# Designing a minibinder for the face of a STAS domain

The surface in question belongs to a STAS domain-containing protein from a Myxococcales bacterium. It spans two helices and their neighboring loops, mixing hydrophobic side chains with charged ones. The binder is a helical protein of 63 residues.

Target sequence: MAGQVEIEARAYGPDSTPEEIAAIRSRLNLVDGKVLLWREMPVMSAFTVDLCFDKADELCRIHGCRVMIVDASTGTKPDAAGRRRIFERVSQLGGRLVHVALVIDANPLVRAAARFVQAGLPIGLSIHNTLEAAMEEVHRVDRG

Starting binder: DEFYEELFERLQKRAKKFQENPDDPEALEAFEADFEEIRKNDPGLSYDFFVALIDFVFDLIYS

This is the structural model for those sequences.
């Protein structure tokens, strides 16, 4: 329990230790049944994006997960490689997940842009100010 | 690619104007109208455009 290293506010790469990798992977878990919950790190790199999506793919394959929450309330902008990798991995989700709920404090511009982005994705996307609201939405979608 | 660069510069300008005057609906309406123009010119959304759009959205979130 107490042996997990603290996640630092830096971009982790392939030189990460096994302990750091375990800590990064611990940011994505199954909660409340079959909901994937990803608590974003302070800094996301392409390497950490891959670690988390690899675990998400594994959990979906094993447990049949259909919905995910990404809690981005404490994150920062991913670097260019990280942003490209997120798009690539989200584009792969259409055969496994049906919805992603993002927890973030979004202004009207972000909401307008998200509606347009969602139209180009193979999955549903919603934005919520709280984890509780996101959880309600993903359970609603999962029942349908 | 010059179409996408010009478009994102315009979107960025509108977003800045909105942030300076959030109570003015004109900036938000102009921002939304730009997306309708995009859909008209590229209804299928190329991969490169979509990547650029995602990058722009991340800038809005963290700006």
């Amino acid at each position: 329990m107490a042996g997990q290293v603290e996640i630092e506010a830096r971009a982790y790469g392939p030189d990460s230790t096994p302990e750091e990798i375990a800590a990064i992977r611990s940011r994505l878990n199954l909660v409340d049944g079959k909901v994937l919950l990803w608590r974003e790190m302070p800094v996301m790199s392409a390497f950490t994006v891959d670690l988390c999506f690899d675990k998400a793919d594994e959990l979906c394959r094993i447990h049949g997960c259909r919905v995910m929450i990404v809690d981005a309330s404490t994150g920062t902008k991913p670097d260019a490689a990280g942003r490209r990798r997120i798009f690539e991995r989200v584009s792969q989700l259409g055969g496994r997940l049906v919805h992603v709920a993002l927890v973030i404090d979004a202004n009207p511009l972000v909401r307008a842009a998200a509606r347009f982005v969602q139209a180009g994705l193979p999955i549903g996307l919603s934005i919520h100010n709280t984890l509780e609201a996101a959880m309600e939405e993903v359970h609603r979608v999962d029942r349908g | 690619d010059e179409f996408y660069e010009e478009l994102f510069e315009r979107l960025q300008k509108r977003a800045k104007k909105f942030q300076e005057n959030p109570d003015d609906p004109e900036a938000l309406e102009a921002f939304e109208a730009d997306f309708e123009e995009i859909r008209k010119n590229d209804p299928g959304l190329s991969y490169d455009f979509f990547v650029a759009l995602i990058d722009f959205v991340f800038d809005l979130i963290y700006s």

All structures and outcomes here are computed, and none has been checked by experiment. Each variant makes replacements in the best design so far, called the reference, and is compared with it.

## The binder's helices and connecting loop

Judge the F58->L + Y62->D variant: does predicted binding drop? Yes, it drops. Both replacements remove aromatic rings from the binder's third helix. Neither this variant nor the starting design settles into a reliable position on the target, so contacts cannot say why.

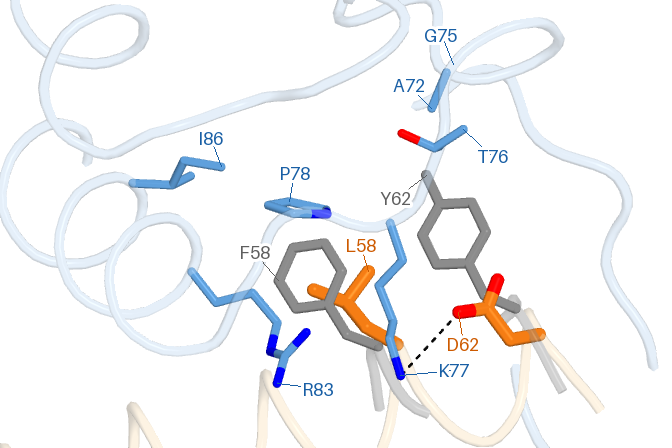
F58->L + Y62->D near target T76, K77 and P78, with old side chains gray, new ones orange and target residues blue. Throughout, dashed lines are the polar contacts of just the one model drawn; only those that persist from model to model count as bonds in the text.

How does R39->V + L45->Q compare with the reference in predicted affinity? It matches it closely. The second helix loses a charge and the following loop gains a polar group, but the docking stays uncertain and the reference stands.

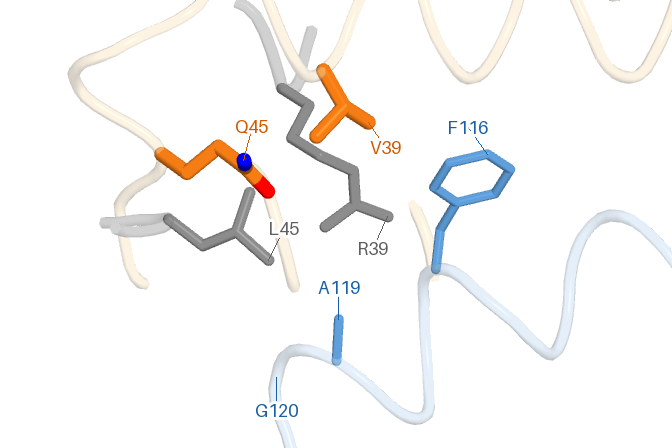
R39->V + L45->Q near target F116, A119 and G120.

Can you tell whether L60->V improves or worsens modelled binding? It worsens it. Valine is shorter and less suited to a helix than leucine, which might matter in the third helix, though there is no dependable complex to inspect.

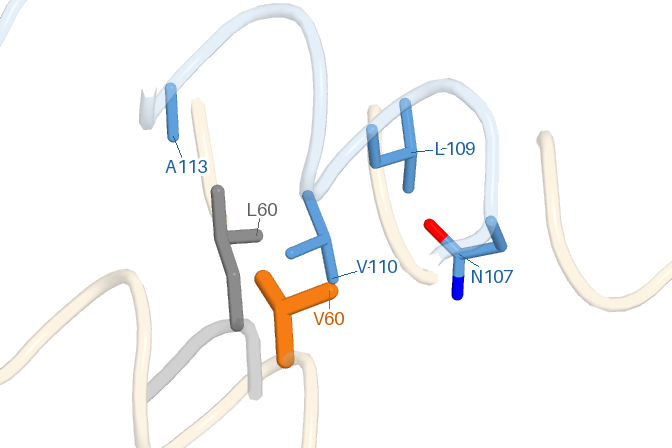
L60->V near target L109, V110 and A113.

Does predicted binding fall with D55->L? Yes, it falls. A third-helix acid becomes hydrophobic, and with the binder's placement still unresolved, the cause is unclear.

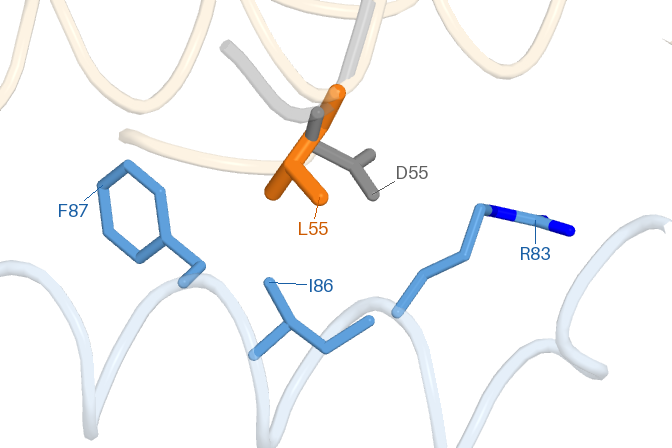
D55->L near target R83, I86 and F87, with the old binder superposed.

How does L7->V + F31->Y measure up in expected affinity? It outperforms the reference and takes its place. The binder now docks convincingly. Y31, in its second helix, rests against target L109 and A112 and hydrogen-bonds to the backbone of L109, while V7, in the first helix, makes no lasting target contact. Tyrosine suits a site offering both a greasy surface and a polar backbone group, but the two replacements arrive together, so neither can claim the gain alone.

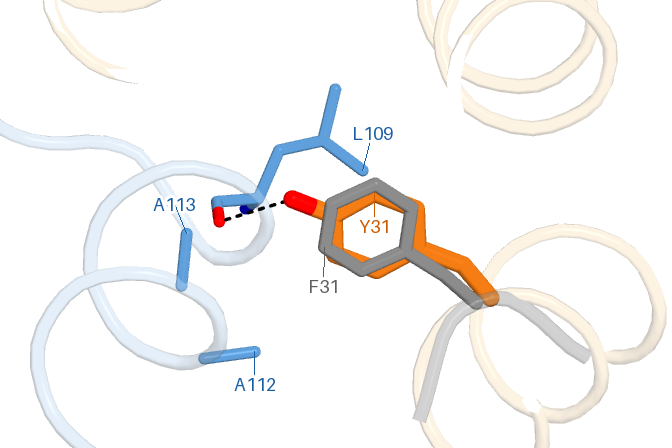
F31->Y near target L109, A112 and A113.

## Along the two target helices

Does V51->Q help or hurt predicted binding? It hurts. The binder's valine only grazes target R84 and F87, yet with glutamine the docking becomes uncertain. A longer, polar side chain may fit poorly where the helices approach.

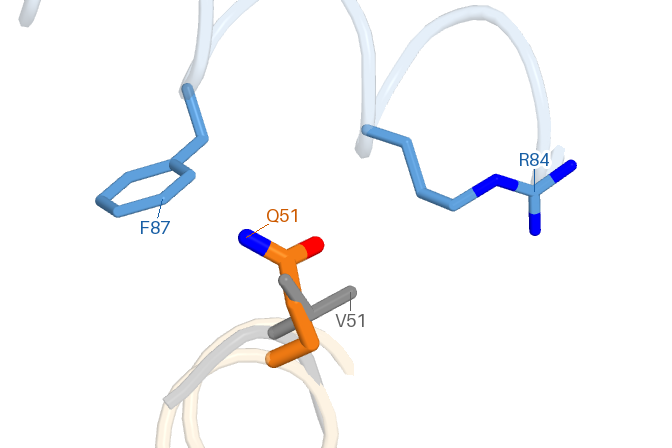
V51->Q near target R84 and F87.

Judge F18->D: does modelled binding drop? Yes, steeply. F18, in the binder's first helix, covers target P108 and L109, and without it no reliable complex forms. Aspartate is costly to strip of water and probably cannot stand in for a ring against these nonpolar residues.

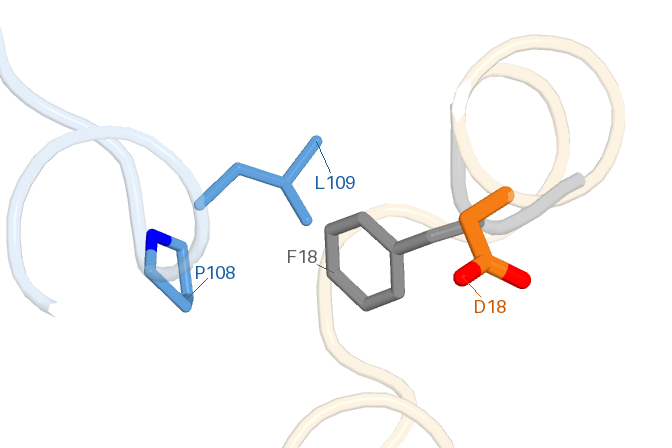
F18->D near target P108 and L109, superposed on the earlier pose.

Where does E32->Y stand in predicted affinity? It falls short of the reference. The second-helix glutamate forms a salt bridge with target R115, which neutral tyrosine cannot reproduce. The docking loses definition, suggesting that this charge pair helps position the binder.

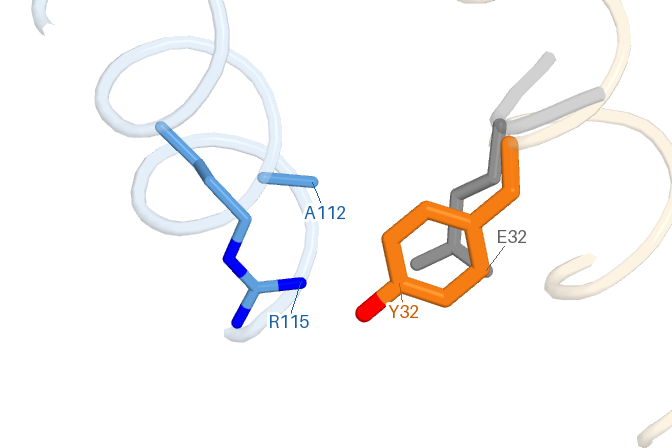
E32->Y near target A112 and R115.

Is F35->V expected to improve or worsen binding? It worsens it greatly. The binder's ring lies over target A112, A113 and F116, and the valine variant has no dependable placement. Small alanines leave room for a large partner, and valine likely cannot fill it.

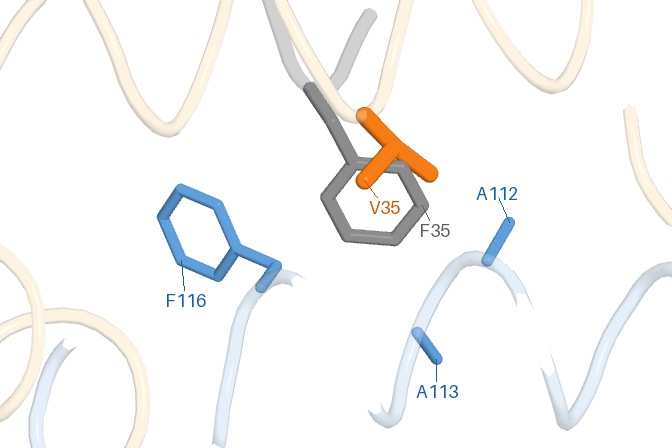
F35->V near target A112, A113 and F116, superposed on the earlier pose.

Does Y47->E lower predicted binding? No, it climbs sharply, and this variant becomes the reference. Early in the binder's third helix, tyrosine lay against target F87 and hydrogen-bonded to E88. Glutamate touches both and adds a salt bridge to R84, although it sits near the like charge of E88.

The wider interface shifts too. Binder L45 gains contact with target F87, V117 and G120, while binder D55 loses its salt bridge to R83, F58 leaves R83, and Y62 leaves T76. The benefit plausibly comes from both the new charge pair and this reseating.

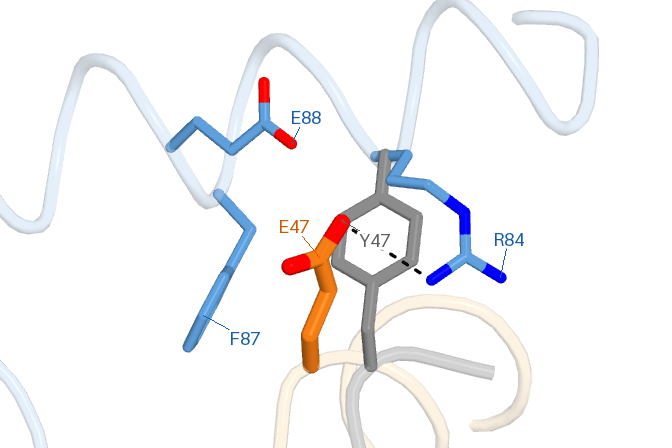
Y47->E near target R84, F87 and E88, with the old binder superposed.

## The hydrophobic patch and its borders

How does F35->A + D55->E compare in predicted affinity? It falls far short of the reference, and the docking is no longer trustworthy. Alanine removes the ring from target A112, A113 and F116, while glutamate lengthens an acid that touched R83 and paired with K77. The earlier valine result makes position 35 a suspect, but D55->E may contribute.

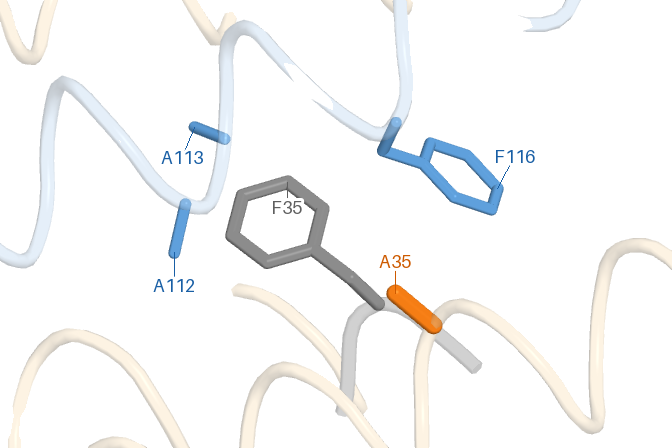
F35->A near target A112, A113 and F116.

Can you tell whether L28->V + I61->A strengthens or weakens modelled binding? It weakens it considerably. Binder position 28 still touches target P108, but position 61, near the end of the third helix, keeps only I104 and loses D105 and V110. Binder A15 and Q19 also leave L109. Despite new contacts elsewhere, the smaller side chains seem to cover this area less well.

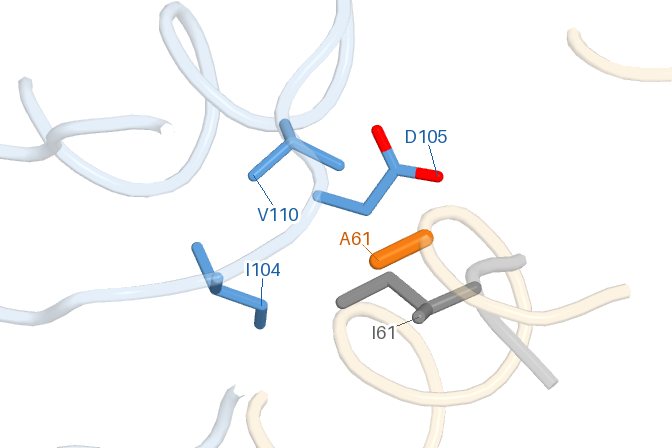
I61->A near target I104, D105 and V110.

Judge L45->I + V57->M: does predicted binding drop? Yes, by a wide margin. Leucine in the binder's loop nestles among target F87, F116, V117, G120 and L121, whereas isoleucine reaches only G120. In the third helix, methionine trades valine's contact with V110 for A113 and A114. Isoleucine's earlier branch point may be the wrong shape for the pocket, though the methionine could also displace the binder.

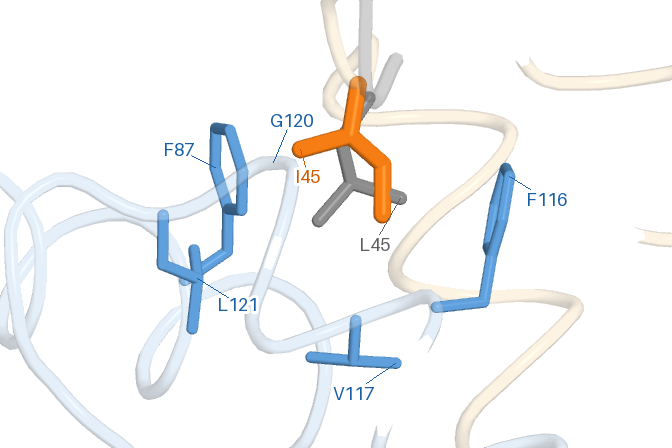
L45->I near target F87, F116, V117, G120 and L121.

How does L28->M + V57->Q fare in expected affinity? It trails the reference. Methionine keeps target P108 and adds L109, while glutamine moves from V110 to A113. Binder F50 loses I86, and I61 loses D105. Both longer residues tried at position 57 leave V110, hinting that compact valine fits better, although neither is tested alone.

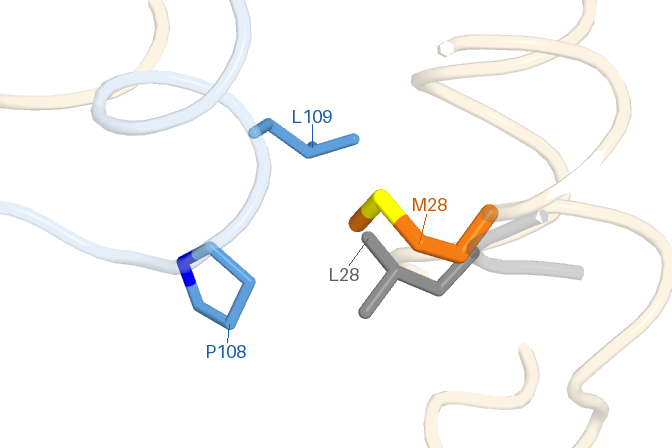
L28->M near target P108 and L109.

## The target's loops and the edges of the site

Does F58->Y improve or worsen predicted binding? Neither; it looks neutral, and the reference stays. Either binder ring lies against the target loop of T76, K77 and P78. The added hydroxyl finds no evident hydrogen bond, so it appears merely tolerated.

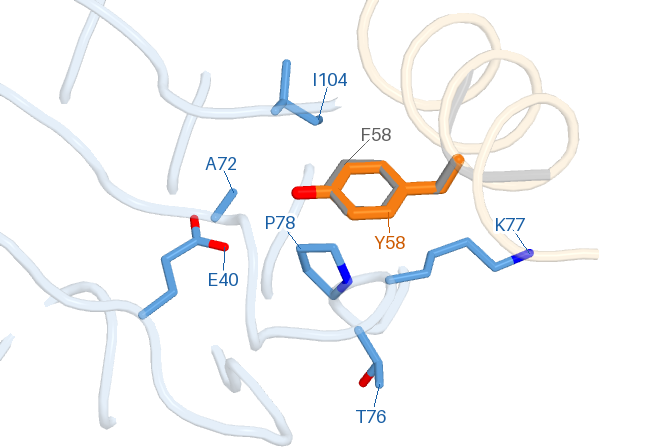
F58->Y near target T76, K77 and P78.

Does modelled binding decline with D55->L + I61->L? Yes, severely, and no reliable complex remains. Leucine at binder position 55 cannot form the salt bridge to target K77, and at 61 it reshapes the side chain that met I104, D105 and V110. D55->L also set back the starting design, but here the blame cannot be divided.

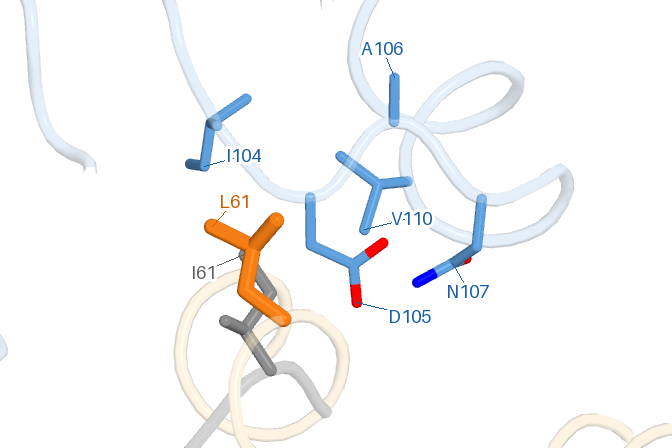
I61->L near target I104, D105 and V110, superposed on the earlier pose.

How does R39->P + S46->M rank in predicted affinity? Far below the reference. Binder R39 lay along target F116 and hydrogen-bonded to its backbone, while proline holds no contact and may distort the second helix. In the loop, serine only brushed F87, and methionine now reaches F116. Neighboring L45 loses F87, F116 and V117, so the new packing may come at the expense of a better arrangement.

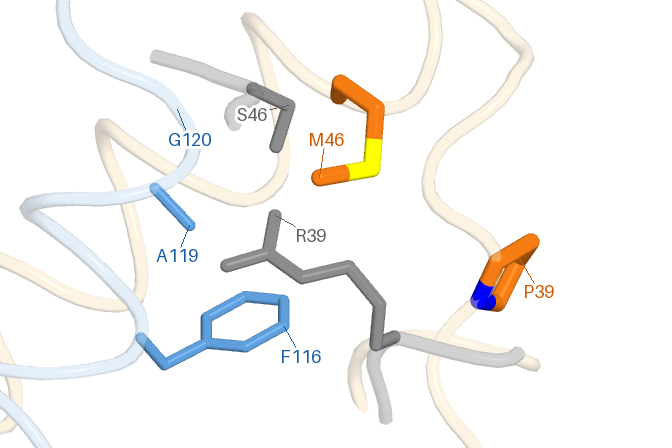
R39->P + S46->M near target F116, A119 and G120.

Is I54->M expected to help or hurt binding? Neither; it comes out about level and is not kept. This third-helix position retains target R83 and, as methionine, also reaches I86. An extra contact need not bring a gain, perhaps because a flexible side chain pays for being held still.

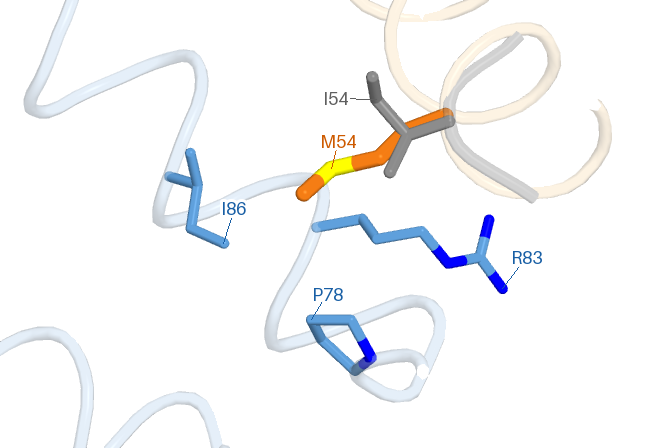
I54->M near target P78, R83 and I86.

Judge I61->F: does predicted binding drop? Yes, it drops. The ring meets target I104, D105 and V110 just as isoleucine did, but neighboring binder Y62 loses its hydrogen bond to the backbone of A72. The added bulk may nudge the end of the helix out of place.

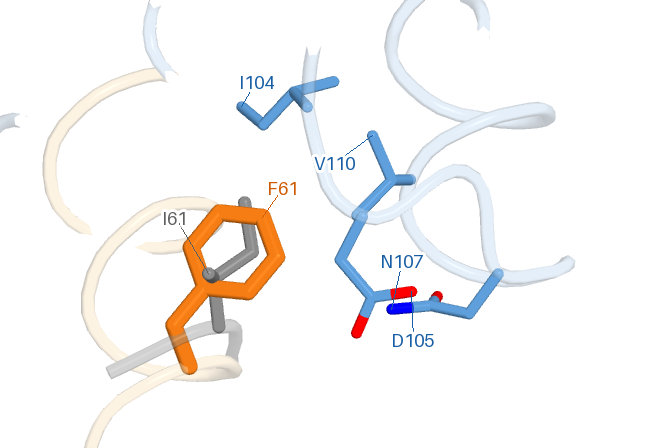
I61->F near target I104, D105 and V110.

## What this surface asks of a binder

The best design overall carries L7->V + F31->Y + Y47->E. It has a well-defined modelled interface and is predicted to bind far better than the start.

Final binder: DEFYEEVFERLQKRAKKFQENPDDPEALEAYEADFEEIRKNDPGLSEDFFVALIDFVFDLIYS

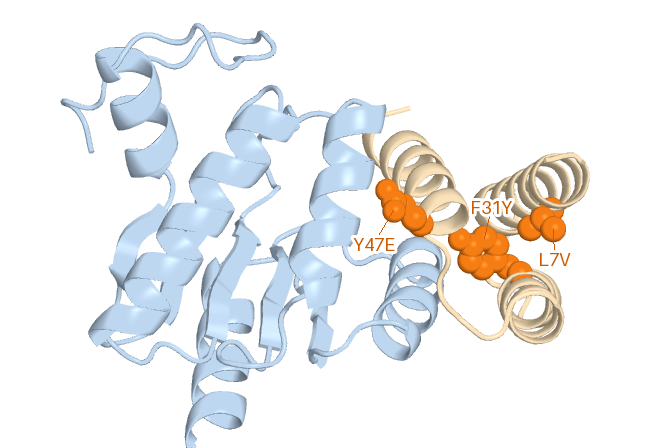
The final complex, with the target pale blue, the binder pale orange and side chains that differ from the start as orange spheres.

The predictions favor broad hydrophobic coverage of the target from P108 to L121. Binder positions 18 and 35 call for large nonpolar side chains, here phenylalanines. Y31 adds packing and a backbone hydrogen bond, and L45 fills the pocket between target F87 and F116, although the evidence for both comes from paired replacements. Isoleucine is the preferred residue among those tried at 61, while 58 accepts phenylalanine or tyrosine and 54 accepts isoleucine or methionine.

Around this patch, the models favor binder acids facing target bases: E47 with R84, E32 with R115 and, less certainly, D55 with K77. They argue against removing those charges, putting an acid at 18, shrinking 35, placing glutamine at 51 or enlarging 61 to a ring. More tentatively, avoid longer side chains at 57 and proline at 39.